Interviewer: The target is a carrier domain-containing protein from Ereboglobus.

Target sequence: MSPQQPDTNPSEKLSRYEPEVREAYARYCETGDVDAVQIVIIAMVREHLPKPSDAPITDEQKLVEDLGYDSLAVAEVVFAIEDTFGLRIETSEIMQISTVGSLKEFIAKKLGPKNE

Starting nanobody, numbered sequentially along the chain: QVQLQESGGGLVQAGGSLRLSCAASGSTSNIDQMGWYRQAPGKEREFVATISRGGSTKYADSVKGRFTISRDNAKNTVYLQMNSLKPEDTAVYYCAVALLVDEEDKTYAVYWGQGTQVTVSS

This is the structural model for those sequences.
Amino acid sequence: MSPQQPDTNPSEKLSRYEPEVREAYARYCETGDVDAVQIVIIAMVREHLPKPSDAPITDEQKLVEDLGYDSLAVAEVVFAIEDTFGLRIETSEIMQISTVGSLKEFIAKKLGPKNE
Amino acid sequence: QVQLQESGGGLVQAGGSLRLSCAASGSTSNIDQMGWYRQAPGKEREFVATISRGGSTKYADSVKGRFTISRDNAKNTVYLQMNSLKPEDTAVYYCAVALLVDEEDKTYAVYWGQGTQVTVSS
């Protein structure tokens, strides 16, 4: 039985991003380096800004009020993260994400299964 | 709360057109954005198009020029006109709405329809 081929390999998923971001994703895929995930998350938050900006993005910034996201754009960045990392995120969980920090925290929780 | 009813899906030949509709009912006064997402078998759900209360639109690159999103605020209904359909557009299409739940923190509940199947045959 021939399995369906994946649509893209990991490097193609992030082809529009800078090499630094693609390298971070590769490190996560190869070693489980969760700190590298934060680099990818910040890049995705920047990619979804309504106006392109190189200004620093900090954990305290609110996606809507400070970064200018519209109301569905939060869900869109969450879906991009789901696609990239193979996660499933429920509507009730999206409602809890208002800041860059809460997004990072939430994703880290999803990717870090319990060791205990 | 908000209930969403999608319609307009079906089977169509490549190059054809379909128009999807999604009517929101219930507590609809705080609906902000409405949009369409899709999920093909074995793939992740992906963004297709969104439209703001004021009519501002956004599209995935893969559908620009072929799909048009619109909304009727009086009917709380969002539409997706899909032209020049390709087999790659085959997916379950989901309607989504963002309902403002906390004005102070600008947080939203996102409600999803149950999906409507679009199948594009070659």
């Amino acid at each position: 039985m021939s399995p369906q081929q994946p649509d893209t390999n990991p490097s193609e998923k992030l082809s529009r991003y800078e090499p630094e971001v693609r390298e971070a994703y590769a490190r996560y895929c190869e070693t489980g380096d969760v700190d590298a995930v934060q680099i990818v998350i910040i890049a995705m938050v920047r990619e979804h800004l309504p106006k392109p900006s190189d200004a620093p993005i900090t954990d305290e910034q609110k996606l809507v009020e400070d970064l200018g996201y519209d109301s569905l754009a939060v869900a869109e960045v969450v879906f991009a993260i789901e696609d990239t990392f193979g996660l499933r995120i429920e509507t009730s969980e999206i409602m809890q994400i208002s800041t860059v920090g809460s997004l990072k925290e939430f994703i880290a929780k999803k990717l870090g299964p319990k060791n205990e | 709360q908000v209930q969403l009813q999608e319609s307009g899906g079906g089977l169509v030949q490549a190059g054809g057109s379909l128009r999807l509709s999604c009517a929101a009912s219930g507590s609809t006064s705080n609906i902000d954005q409405m949009g369409w997402y899709r999920q093909a078998p074995g793939k992740e759900r992906e963004f297709v198009a969104t439209i703001s209360r004021g009519g501002s639109t956004k599209y995935a690159d893969s559908v620009k020029g072929r799909f048009t999103i619109s909304r009727d605020n009086a009917k709380n209904t969002v539409y997706l006109q899909m032209n020049s359909l390709k087999p790659e557009d085959t997916a379950v299409y989901y309607c989504a709405v963002a309902l403002l739940v906390d004005e102070e923190d600008k947080t939203y509940a996102v409600y999803w329809g149950q999906g409507t199947q679009v199948t594009v045959s070659s």

Designer: All structures and binding changes discussed here are computed from modelled interfaces, not measured.

Interviewer: The first round is K106R, in the binder's CDR3, where the lysine rests against the target's V64 and E65. Is the variant expected to keep, gain or lose binding?

Designer: Likely to lose binding. No reliable bound arrangement emerges, so we stay with the starting design. Arginine preserves the positive charge, which suggests that its larger, flatter tip is the difficulty.

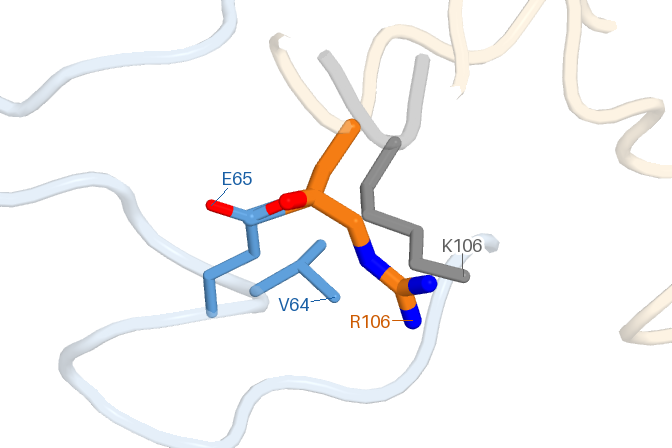
K106R beside target V64 and E65, with the old side chain in gray, the new one in orange and target residues in blue. In every panel, a dashed line is a polar contact in that particular model; the text goes by what most predictions agree on, which may be fewer bonds.

Interviewer: Next is Q33K/G35Y, in CDR1. Binder Q33 lies against target D70 and L72, and hydrogen-bonds to D70 and the backbone of S71 and L72. Binder G35 just grazes L72. How would you categorise the pair?

Designer: Affinity-reducing, by prediction, with no dependable placement on the target. Lysine cannot accept hydrogen bonds as glutamine does, and tyrosine adds a ring where there was no side chain. Either could be responsible.

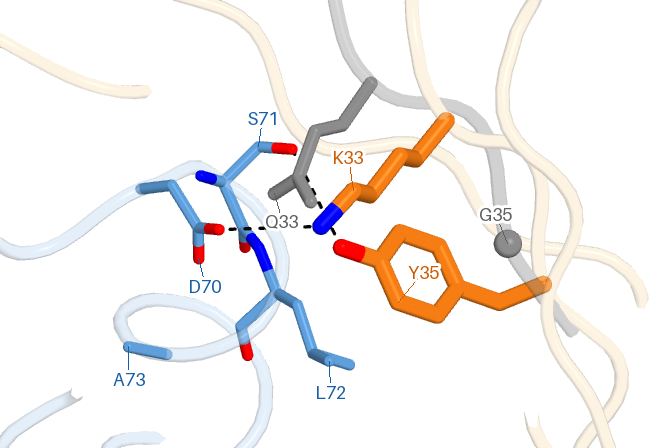
Q33K/G35Y with target D70, S71, L72 and A73.

Interviewer: Q33L/E103Y replaces the same glutamine, along with a CDR3 glutamate that has no steady target contact. Does predicted affinity improve?

Designer: No, it drops, and the docking becomes uncertain. Leucine is close to glutamine in size but its side chain cannot hydrogen-bond. That is a plausible cause, although E103Y may contribute.

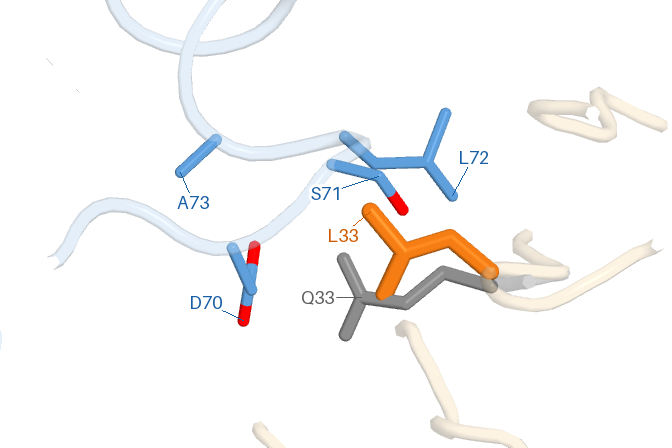
Q33L laid onto the earlier design's pose, with target D70, S71, L72 and A73.

Interviewer: G35N/Y108P changes the glycine beside target L72 and a CDR3 tyrosine that leans on target S71. What is expected of binding?

Designer: A likely loss, with no trustworthy complex. Asparagine may crowd L72, while proline removes the aromatic ring and constrains the loop's backbone. This round cannot separate those effects.

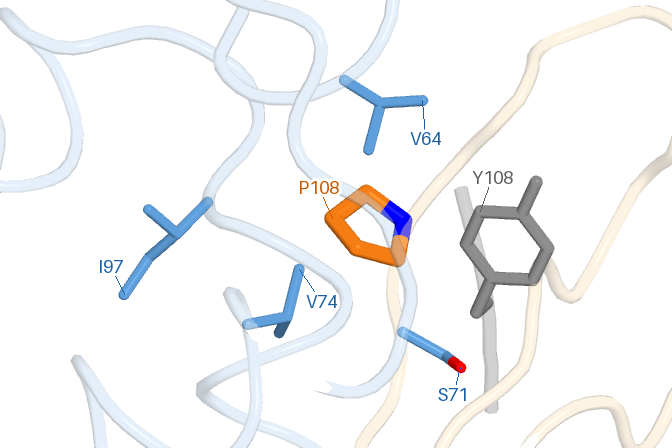
Y108P with target V64, S71, V74 and I97.

Interviewer: Take Q33Y alone, replacing the glutamine that bonds to the target's D70 to L72 stretch. Which category does it fall into?

Designer: Predicted to be affinity-reducing, and the binder finds no convincing position. This time the loss belongs to position 33. Tyrosine can hydrogen-bond, but its hydroxyl sits at the end of a rigid ring and probably cannot reach the same backbone groups.

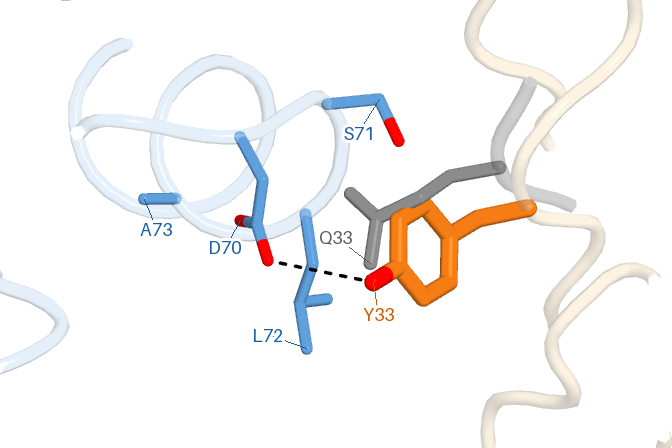
Q33Y with target D70, S71, L72 and A73.

Interviewer: K106G removes the binder side chain lying against target V64 and E65. Does that improve affinity?

Designer: Yes, predicted affinity improves, and this becomes the working design. The glycine only brushes target E65, I97 and S98, while neighbouring binder T107 now rests on target Q96. Binder Q33 loses its hydrogen bond to D70, and binder A109 eases off target M95. Given the arginine result, I infer that a small, flexible residue here lets CDR3 settle along the target's M95 to I97 strand.

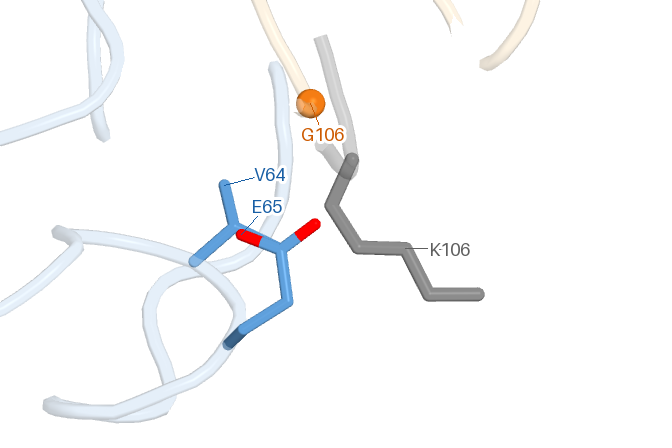
K106G with target V64 and E65.

Interviewer: Now G54D/V101I, in CDR2 and CDR3 respectively. Neither original residue touches the target consistently. Keep, gain or lose?

Designer: Likely to gain binding, and both substitutions join the working design. Binder I101 reaches target Q96, binder E104 gains a backbone hydrogen bond to target K62, and D54 still makes no steady contact. Isoleucine's extra carbon offers a reasonable explanation, but neither substitution appears alone, so the credit stays with the pair.

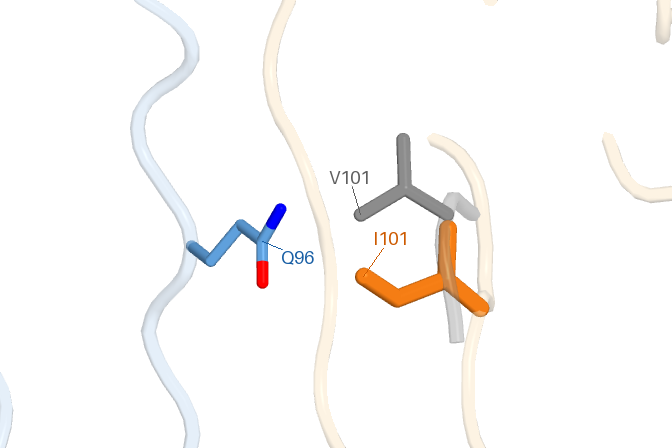
V101I with target Q96.

Interviewer: In the working design, binder Q33 still sits against D70 and L72 and bonds to the backbone of S71 and L72. How do you classify Q33E?

Designer: Strongly affinity-reducing in the prediction, with no credible binding geometry. Glutamate has nearly the same shape, but it cannot donate a hydrogen bond and it brings negative charge next to target D70. Together with the other replacements, that suggests a need for a neutral amide of this reach.

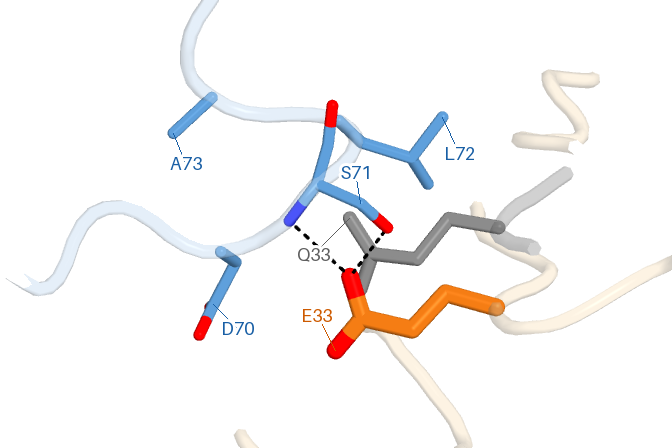
Q33E with target D70, S71, L72 and A73.

Interviewer: V97S/Y108W is all in CDR3. Binder V97 has only glancing contact with target L72. Binder Y108 now lies against target V64 and S71, and pairs backbone to backbone with target I97. Is affinity expected to rise?

Designer: No, it is predicted to fall sharply, and the complex is left unresolved. Tryptophan may be too wide for the tyrosine's place, or serine may weaken the support that valine gives the base of the loop. I cannot assign the loss to either.

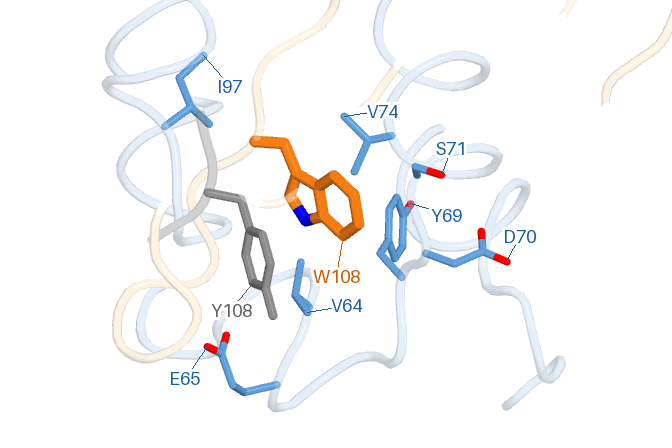
Y108W with target V64, E65, Y69, D70, S71, V74 and I97.

Interviewer: Y108H changes only that tyrosine against V64 and S71. What is the forecast for binding?

Designer: A large loss is likely, again without a reliable bound structure. Histidine could in principle make the same backbone bond to I97, so the side chain seems to matter. Its smaller, more polar ring probably fills the space less well. Neither tryptophan nor proline serves in the variants containing them, which is consistent with a close fit for tyrosine.

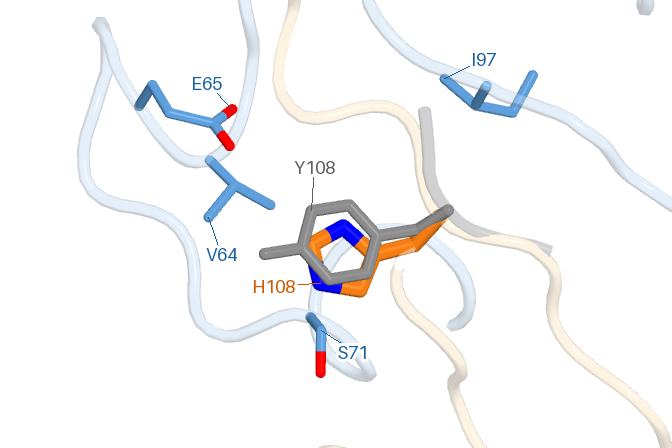
Y108H laid onto the earlier design's pose, with target V64, E65, S71 and I97.

Interviewer: Binder A109, in CDR3, lightly touches target I94, M95 and Q96. How would you categorise A109G?

Designer: Affinity-reducing, according to the model. The glycine still skims M95 and Q96, but the touch on I94 goes, as does binder E104's backbone bond to target K62. Glycine may loosen a segment that needs to lie steadily along the target strand, so what helps at 106 does not transfer to 109.

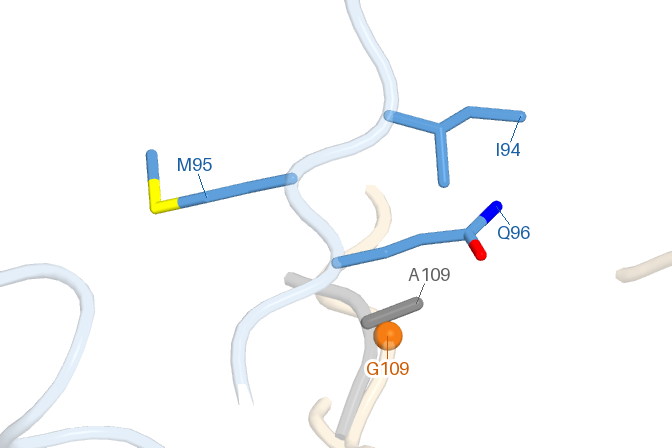
A109G with target I94, M95 and Q96.

Interviewer: M34H replaces a CDR1 methionine that makes marginal contact with target L72. Does affinity improve?

Designer: No, predicted affinity is about steady, and the working design is unchanged. Histidine touches L72 just as lightly. Binder Q33 gains a hydrogen bond to S71 but stops resting on D70, and binder T50 comes away from L72. Those shifts may cancel, and position 34 appears to contribute little directly.

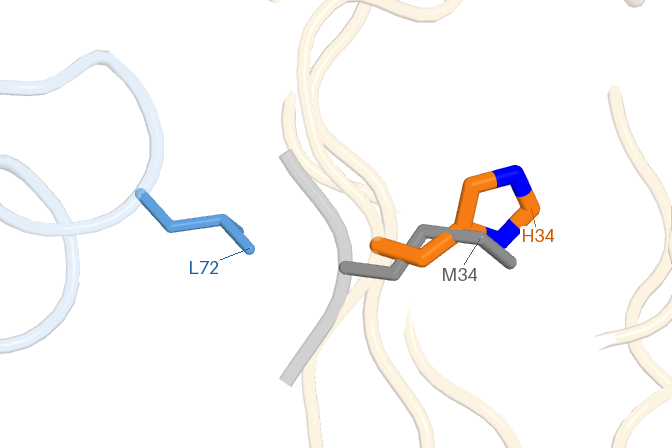
M34H with target L72.

Interviewer: G35S puts a small polar side chain on the binder glycine that grazes L72. Is binding expected to hold, grow or weaken?

Designer: Likely to weaken greatly, with no well-defined complex. Here the substitution is isolated, so even serine is unwelcome. The glycine's slight contact may conceal its real job, which I suspect is leaving room for the target's leucine.

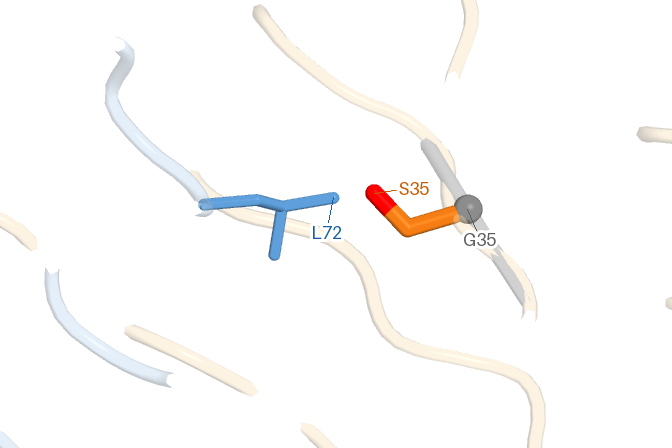
G35S laid onto the earlier design's pose, with target L72.

Interviewer: Binder V110, in CDR3, sits against target L72 and A75 and makes a backbone-to-backbone hydrogen bond with M95. Where does V110F fall?

Designer: It is predicted to be affinity-enhancing, and it enters the working design. Phenylalanine keeps those contacts and also presses against target S71, V74 and M95. Elsewhere, binder R45 gains a salt bridge to target D83, while binder Y111 loses its packing against target I94. The ring probably fills a largely hydrophobic space between helix and strand that valine only partly occupies.

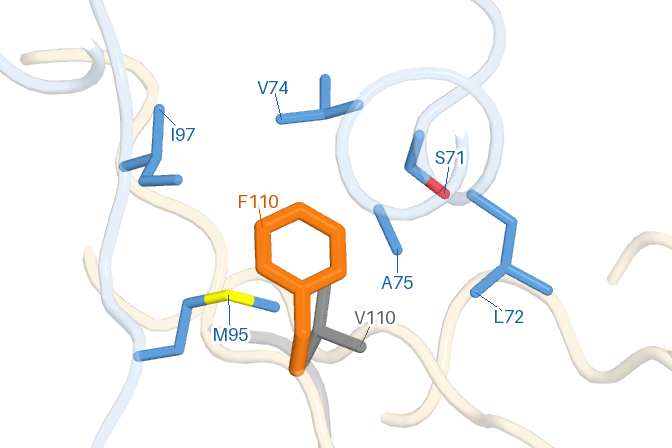
V110F with target S71, L72, V74, A75, M95 and I97.

Interviewer: G35A adds just a methyl group to the binder glycine beside L72. Does that raise affinity?

Designer: No, predicted affinity drops steeply. Alanine itself still only grazes L72, and binder D32 gains packing against S71. However, binder Q33 loses its hydrogen bonds to the backbone of S71 and L72, and framework Y37 loses its bond to target E76. Even a methyl seems to push the target helix out of place, an explanation that would also fit serine, asparagine and tyrosine.

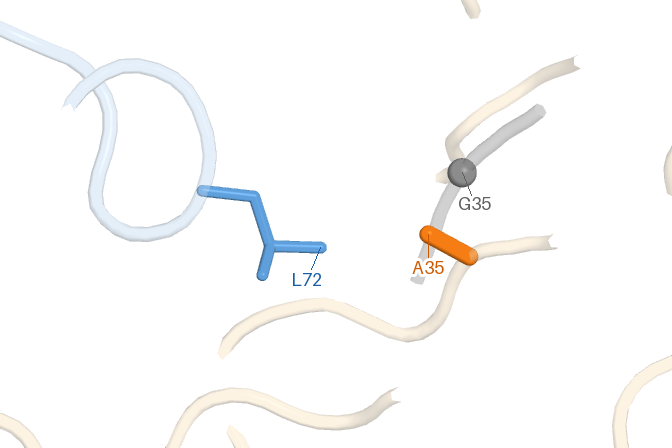
G35A with target L72.

Interviewer: T107H replaces the CDR3 threonine resting on target Q96. Is it expected to keep, gain or lose binding?

Designer: Likely to lose binding, by a wide margin. Histidine contacts target S98 instead and hydrogen-bonds to it, while binder F110 picks up target I94 and binder W112 picks up target A75. But binder I101 leaves Q96, and the backbone bonds from binder Y108 to I97 and from F110 to M95 disappear. The new contacts apparently cannot compensate for pulling CDR3 off the strand.

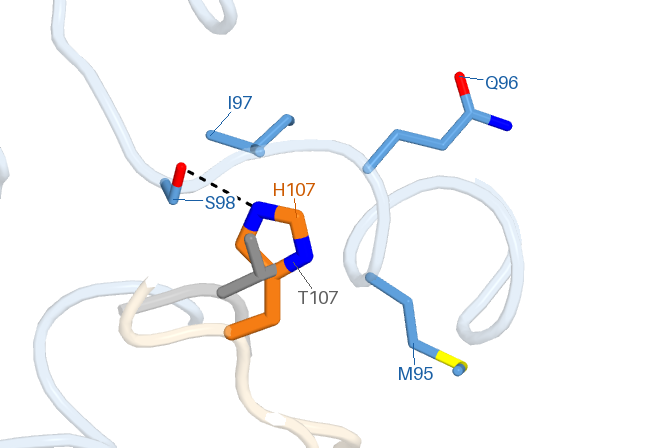
T107H with target M95, Q96, I97 and S98.

Interviewer: Which design is best overall?

Designer: The one carrying G54D/V101I/K106G/V110F. It is predicted to bind far better than the starting design, and its modelled interface is confident.

Final sequence: QVQLQESGGGLVQAGGSLRLSCAASGSTSNIDQMGWYRQAPGKEREFVATISRDGSTKYADSVKGRFTISRDNAKNTVYLQMNSLKPEDTAVYYCAVALLIDEEDGTYAFYWGQGTQVTVSS

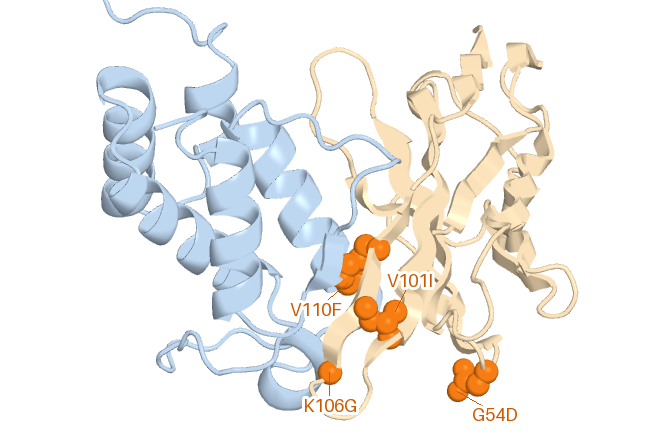
The whole final complex, with the target in pale blue, the binder in pale orange and the side chains that differ from the start as orange spheres.

Interviewer: What does this target want from a binder?

Designer: The predictions favor a close fit around the target helix bearing S71 and L72. That means glutamine at binder position 33 to bond with its backbone, glycine at 35 to leave room, tyrosine at 108 against V64 and S71, and a large hydrophobic ring at 110.

They also favor CDR3 pairing with the target's M95 to I97 strand through the backbone of 108 and 110. Glycine at 106, threonine at 107 and alanine at 109 suit that arrangement. Isoleucine at 101 adds contact with Q96, though its benefit is seen only alongside G54D.

Around this core, binder Y37 bonds to target E76, and binder R45 and W112 lie against F79. Salt bridges join binder E44 to R16, R45 to E82 and D83, and K58 to D70, although no round tests those binder positions.

The predictions argue against any side chain at 35, replacing the amide at 33, a smaller polar ring at 108, arginine at 106, glycine at 109, and new contacts that come at the cost of the backbone pairing with the strand.